The target is a phosphopantetheine-binding protein from Haliscomenobacter.

Target sequence: MAKKSKWTAEDRIIELIAWELNIPSSRINPHTDLVDDLYLDSVDKDLLIAKLESQFGVFLNQEQAAKIDTVRDASYFLQQNAA

Starting minibinder: MSKKELRKIMLFYIDRLRELISEYKSGKGSSASEEEIEEVAAKFEKLLDKSNGNDPEVEAEFEEVMSQ

Here is the predicted structure of the unmutated complex.
């Protein structure tokens, strides 16, 4: 099976969120707000971020995680912490 | 999120704690390292609370790591 590993980090994050939430990836874009648009409460948002950290093999500190509102925010911080 | 996925994420956090504590004990530690250990441990405990049914193996591993 071919993977989309050479697409952008935003593309990977969108696919992972779509899979986790069981929604079409076409419903998600970089401006999608995790709380306002995907209706995650704070606990669900924290869990999603933890899943993204696990999948990317990186860790965000509390200040970085608190700044994540949209998919683009998540992509920015996950890429910044990837070695 | 399934219980299996949550367990996987909790184990990922435990591995990170192992790394941070090892670095701290080797003399590379700083106040920033202690803060990071506390942050990751707090995030792990939130995940454990979300599991609600608890995972005794994961809990035991967490306790072992934090006791080092």
């Amino acid at each position: 099976m071919a993977k989309k590993s050479k697409w952008t980090a935003e593309d990977r994050i969108i696919e992972l969120i779509a899979w986790e939430l069981n929604i079409p990836s076409s419903r998600i874009n970089p401006h999608t707000d995790l709380v306002d648009d995907l209706y995650l409460d704070s606990v669900d948002k924290d869990l999603l971020i933890a899943k993204l950290e696990s999948q990317f093999g990186v860790f965000l500190n509390q200040e970085q995680a608190a700044k994540i509102d949209t998919v683009r925010d998540a992509s920015y911080f996950l890429q910044q912490n990837a070695a | 999120m399934s219980k299996k996925e949550l367990r996987k994420i909790m184990l990922f956090y435990i591995d990170r704690l192992r790394e941070l504590i090892s670095e701290y004990k080797s003399g590379k530690g700083s106040s920033a390292s202690e803060e990071e250990i506390e942050e990751v441990a707090a995030k792990f405990e939130k995940l454990l609370d979300k599991s609600n049914g608890n995972d005794p193996e994961v809990e035991a591993e967490f306790e072992e790591v934090m006791s080092q």

Every structure and outcome here is a computed prediction, not a measurement.

## Step 1: Phe12 and Tyr13

The binder's first helix takes two changes: phenylalanine 12 to tyrosine and tyrosine 13 to methionine. Phe12 lies against the target's Glu53, Ser54, Gly57 and Phe59, while Tyr13 touches Ala50 and Phe59 and hydrogen-bonds to Glu53.

Predicted affinity turns out far lower, with no reliable placement of the binder. Methionine cannot replace Tyr13's hydroxyl, though either change could be responsible.

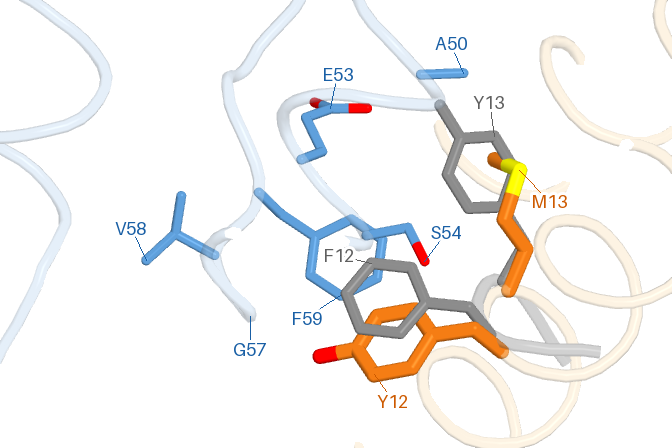
Phenylalanine 12 to tyrosine and tyrosine 13 to methionine, overlaid on the earlier pose near Glu53 and Phe59, with old side chains gray, new ones orange and target residues blue. Here and below, any dashes link polar atoms that lie close in one sampled model; only those that persist from model to model count as bonds in the text.

## Step 2: Met1 and Arg16

Next come methionine 1 to histidine and arginine 16 to leucine. Met1, at the binder's tip, rests on the target's Glu20 and Leu47, and Arg16 leans on its Phe59.

Relative to the running best, still the starting design, this is a poorer predicted binder. His1 hydrogen-bonds to Glu20 but leaves Leu47. Leu16 keeps touching Phe59, which loses Phe12 and gains the binder's Val40 and Lys43. The new bond may not repay the disturbed packing.

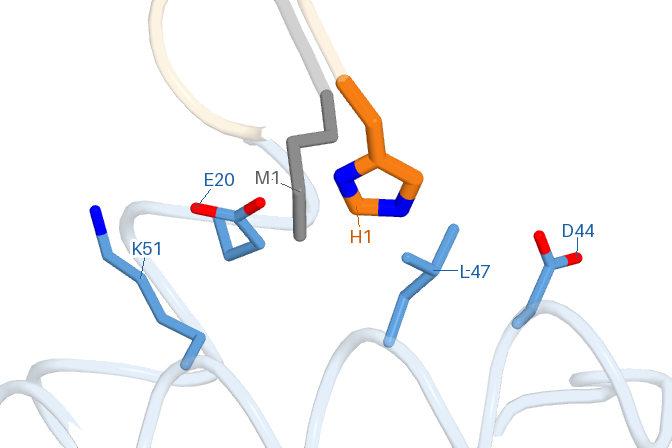
Methionine 1 to histidine, beside the target's Glu20 and Leu47.

## Step 3: Lys46 and Leu47

The second helix gets lysine 46 to leucine and leucine 47 to alanine. Lys46 only grazes the target's Asp46, and the binder's Leu47 meets the target's own Leu47.

Put simply, the binder is predicted to stick more tightly, and it becomes the running best. Leu46 settles against the target's Asp46 and Leu47, while Ala47 hardly reaches the latter. Position 46 may be the better place from which to cover that greasy side chain.

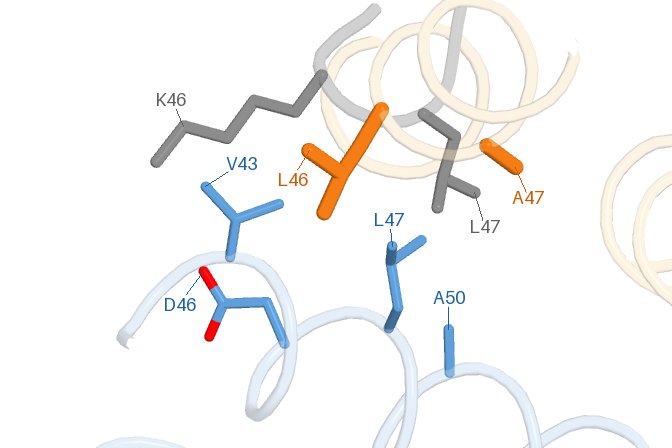
Lysine 46 to leucine and leucine 47 to alanine, facing the target's Asp46 and Leu47.

## Step 4: Met1 and Glu5

This step changes methionine 1 to leucine and glutamate 5 to tyrosine. Met1 now touches the target's Glu20, Leu47 and Lys51, and Glu5 brushes Lys51.

The predicted consequence is greatly weakened binding, without a trustworthy pose. Branched leucine may fit less well than flexible methionine, and tyrosine removes a negative charge beside Lys51.

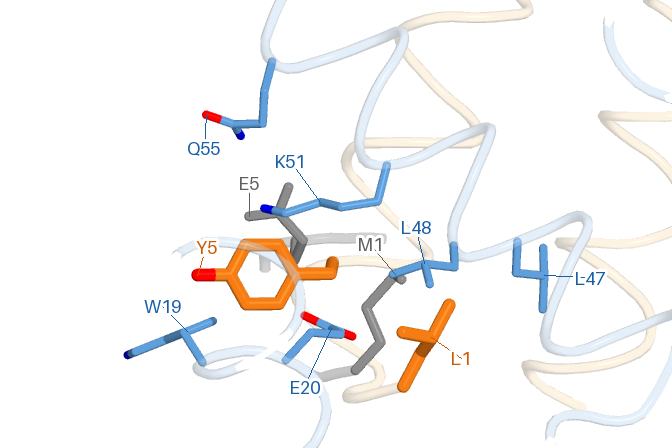
Methionine 1 to leucine and glutamate 5 to tyrosine, near the target's Glu20, Leu47 and Lys51.

## Step 5: Arg16 and Glu39

Here the changes are arginine 16 to methionine and glutamate 39 to isoleucine. Arg16 sits on the target's Phe59, and Glu39 skims its Asn61 and Gln62.

My read of the prediction is a large loss in affinity. No dependable complex emerges. Both changes put greasy groups at the edge of the interface, where charged ones may be more comfortable.

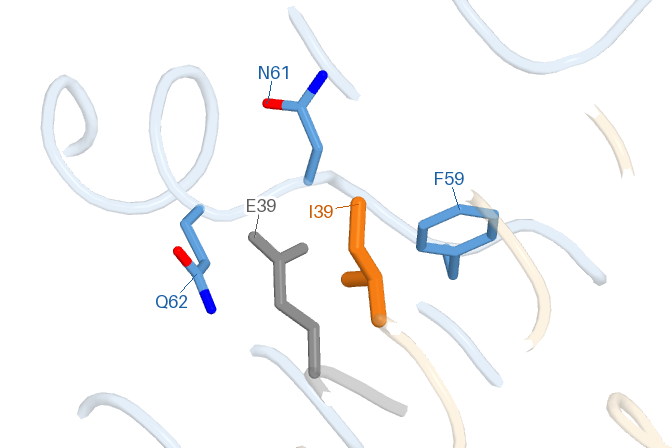
Glutamate 39 to isoleucine, near the target's Phe59, Asn61 and Gln62.

## Step 6: Lys8 and Glu45

The binder swaps lysine 8 to glutamate and glutamate 45 to methionine. Lys8 just reaches the target's Ser54, and Glu45 has no lasting contact.

The pair is predicted to improve binding and joins the running best. Glu8 lightly touches the target's Lys51 and Gln55, while Met45 stays clear. A negative charge near Lys51 could help, although no salt bridge appears and neither change is tested alone.

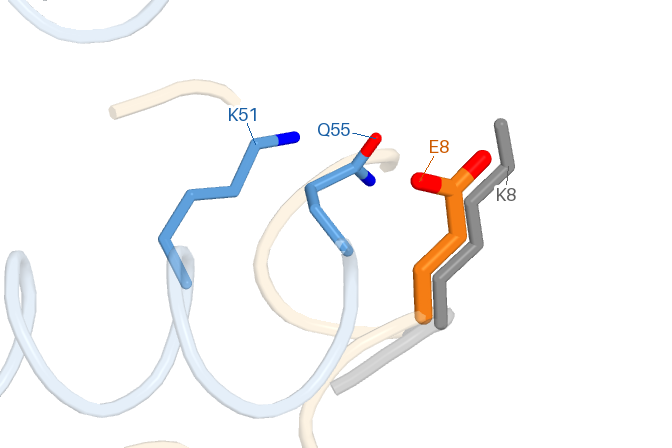
Lysine 8 to glutamate, near the target's Lys51 and Gln55.

## Step 7: Met1 and Leu46

Two rings go in: methionine 1 to phenylalanine and leucine 46 to tyrosine. Both outgoing residues touch the target's Leu47, and Met1 also meets Glu20.

Computed affinity comes out much lower, and the binder finds no convincing position. Two rigid rings may crowd the space around Leu47.

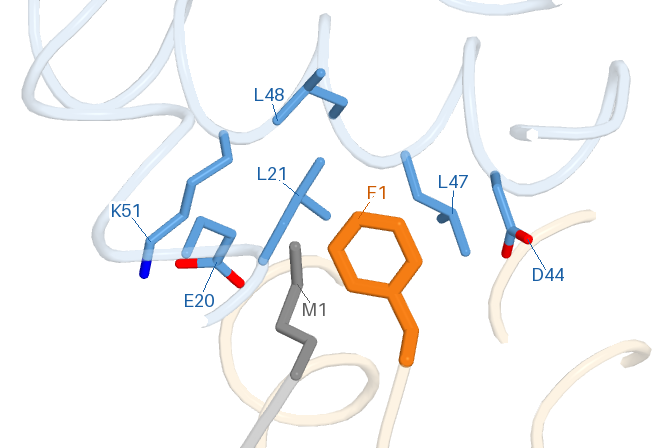
Methionine 1 to phenylalanine, beside the target's Glu20, Leu47 and Lys51.

## Step 8: Glu8 and Phe12

Now come glutamate 8 to tyrosine and phenylalanine 12 to histidine. Glu8 brushes the target's Lys51 and Gln55, while Phe12 covers Glu53, Ser54, Gly57 and Phe59.

Against the running best, this is a far poorer binder in the model. Tyr8 only grazes Ser54. His12 keeps the old ring's neighbors and even hydrogen-bonds to the backbone of Glu53 and Val58. Burying a polar ring may cost more than those bonds return, and losing Glu8's charge could also matter.

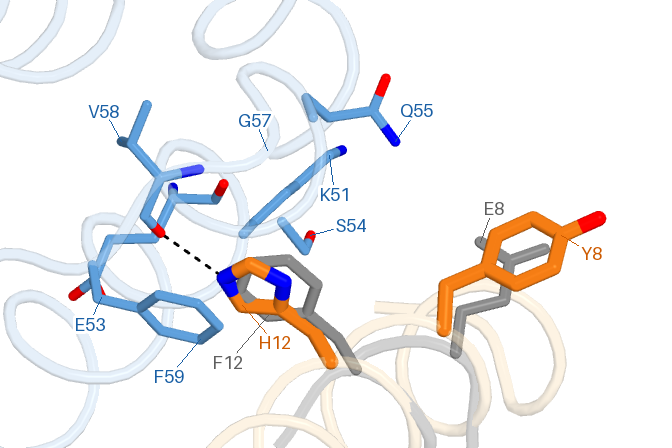
Glutamate 8 to tyrosine and phenylalanine 12 to histidine, near the target's Ser54, Val58 and Phe59.

## Step 9: Met1 and Glu5 again

The changes are methionine 1 to asparagine and glutamate 5 to asparagine. Met1 lies on the target's Glu20 and Leu47. Glu5, though close to the like-charged Glu20, now forms a salt bridge with Lys51.

Put simply, the binder is expected to hold on much less tightly. Asn1 loses steady contact and Asn5 only brushes Lys51. The lost packing and salt bridge likely outweigh a hydrogen bond gained between the binder's Glu39 and the backbone of the target's Gln62.

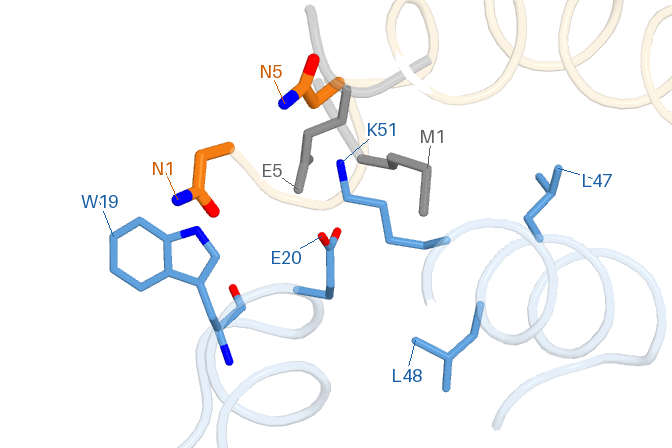
Methionine 1 and glutamate 5, each changed to asparagine, near the target's Glu20, Leu47 and Lys51.

## Step 10: Phe12 and Lys43

Phenylalanine 12 to tyrosine returns, this time with lysine 43 to serine. Phe12 occupies its patch beside the target's Phe59. Lys43 makes a salt bridge with the target's Glu53 and a hydrogen bond to its Leu60 backbone.

The modelled consequence is severely weakened binding, with no credible pose. Serine is uncharged and probably too short to replace either link. Tyr12 remains a suspect too, having also appeared in step 1.

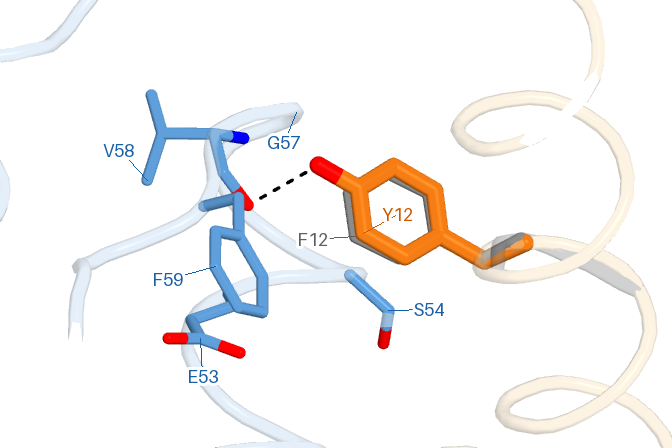
Phenylalanine 12 to tyrosine, beside the target's Glu53, Gly57 and Phe59.

## Step 11: Glu8 and Glu39

This step pairs glutamate 8 to aspartate with glutamate 39 to arginine. Both touch the target lightly, Glu8 at Lys51 and Gln55, and Glu39 at Asn61 and Gln62.

I read the prediction as a steep drop in affinity. The shorter Asp8 loses contact. Arg39 lies along Asn61 and Gln62 and hydrogen-bonds to the Leu60 backbone, while the binder's Lys43 loses that same bond. The two positive side chains may be competing.

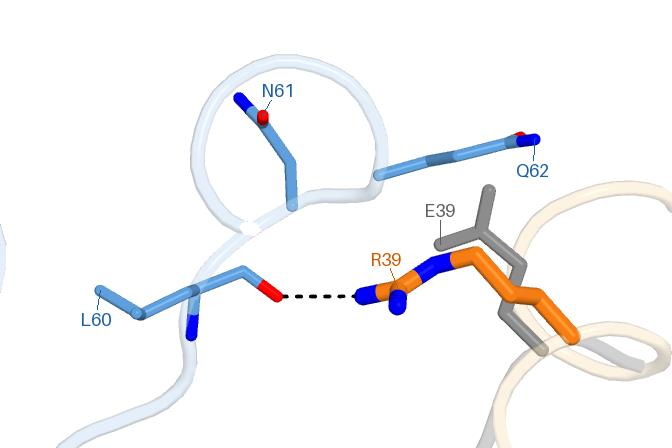
Glutamate 39 to arginine, beside the target's Leu60, Asn61 and Gln62.

## Step 12: Glu5 and Ala47

Next are glutamate 5 to aspartate and alanine 47 to valine. Glu5 pairs with the target's Lys51, and Ala47 grazes its Leu47.

These changes make little difference to predicted binding, so the running best stands. Asp5 keeps the salt bridge, suggesting that charge matters more than length here, and Val47 only skims Leu47 and Ala50. The binder's Glu39 gains contacts, but its Lys50 loses a salt bridge with the target's Asp44.

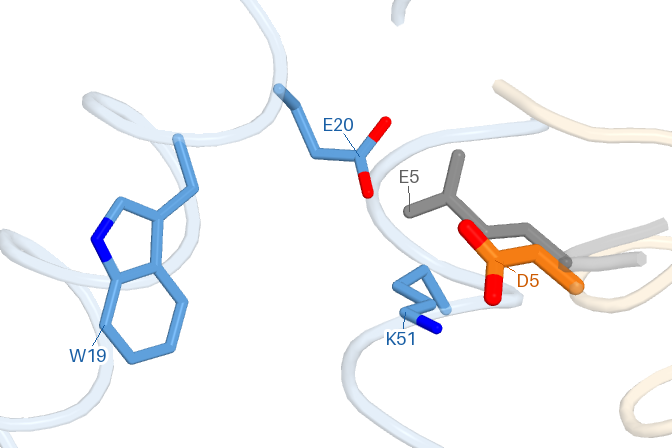
Glutamate 5 to aspartate, near the target's Glu20 and Lys51.

## Step 13: Phe12 and Arg16

The binder takes phenylalanine 12 to lysine and arginine 16 to glutamine. Both original residues rest against the target's Phe59.

Predicted affinity ends up far lower. Lys12 makes no stable contact, Gln16 just reaches Gln62, and the binder shifts so that its Tyr13 and Lys43 pair with the target's Asp46. The residues around Phe59 probably help hold the original orientation.

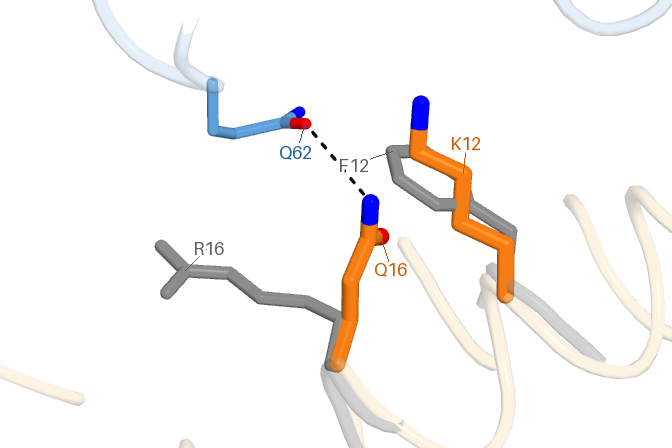
Phenylalanine 12 to lysine and arginine 16 to glutamine, with the old binder overlaid on the new pose and the target's Gln62 drawn.

## Step 14: Tyr24 and Val40

These changes are tyrosine 24 to arginine and valine 40 to threonine. Neither binder residue touches the target consistently.

Compared with the running best, this is a better predicted binder, and it takes over. Neither new residue makes steady contact. The binder's Leu46 regains the target's Asp46, while Met1 leaves Glu20 and Ile9 leaves Ala50. These small shifts offer no clear explanation.

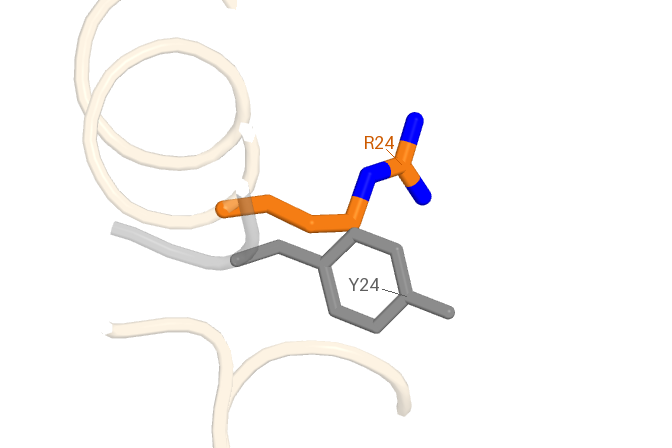
Tyrosine 24 to arginine, with no target residue close enough to draw.

## Step 15: Glu38 and Ser51

The second helix receives glutamate 38 to aspartate and serine 51 to alanine, both at positions without steady target contact.

In short, the binder is predicted to stick far less tightly, and its placement becomes uncertain. The contacts do not explain why, though an effect on the binder's own fold is possible.

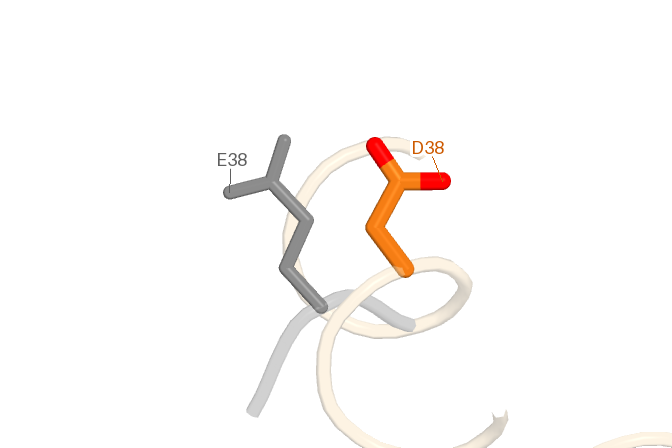
Glutamate 38 to aspartate, overlaid on the earlier pose, with no target residue near enough to show.

## Step 16: Asp49 and Ser67

Aspartate 49 to lysine, in the second helix, comes with serine 67 to alanine, in the third. Neither original residue holds on to the target.

The computed consequence is roughly preserved binding, and the running best stays. The replacements make no lasting contact either, which fits the result.

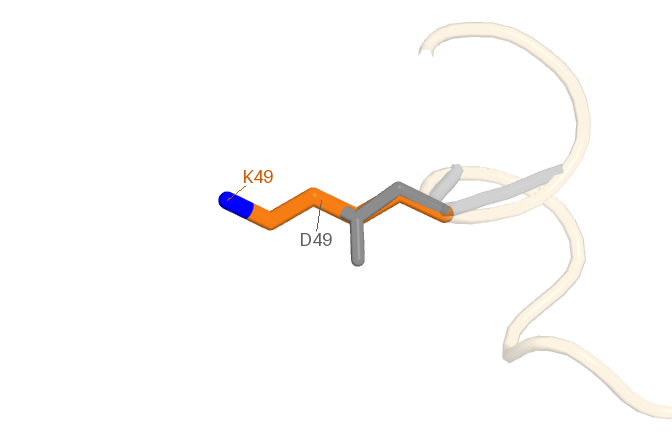
Aspartate 49 to lysine, with no target residue within drawing range.

## What the predictions favor

The best design comes from step 14 and carries Glu8, Arg24, Thr40, Met45, Leu46 and Ala47. It is predicted to bind far better than the start, with a confidently modelled interface.

Final sequence: MSKKELREIMLFYIDRLRELISERKSGKGSSASEEEIEETAAKFMLALDKSNGNDPEVEAEFEEVMSQ

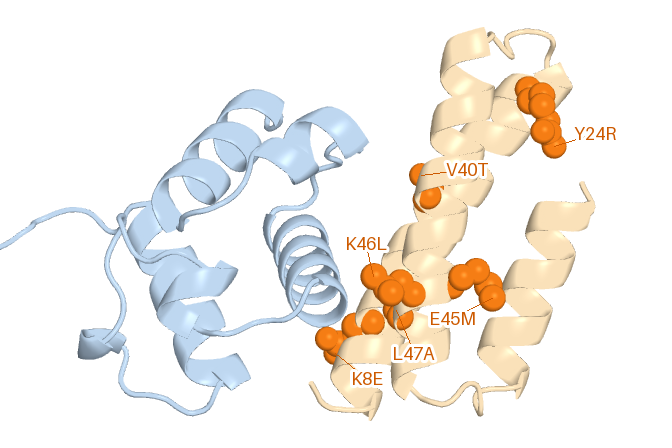
The final complex, with the target pale blue, the binder pale orange and side chains that differ from the start as orange spheres.

Because changes always come in pairs, each position's preference is an inference. The predictions favor Phe12, Tyr13 and Arg16 around the target's Phe59, with Tyr13 and Lys43 both engaging Glu53 and Lys43 also reaching the Leu60 backbone. Over the target's Leu47, they favor nonaromatic, greasy side chains at binder positions 1 and 46, with alanine or valine at 47. The target's Lys51 suits Ile9 for packing, an acidic residue at 5 and perhaps glutamate at 8, while its Asp44 pairs with the binder's Lys50.

The predictions argue against more polar replacements for Phe12, rings crowding the target's Leu47, a shortened Lys43 or a second positive charge beside it at 39, and trading established packing for a new hydrogen bond.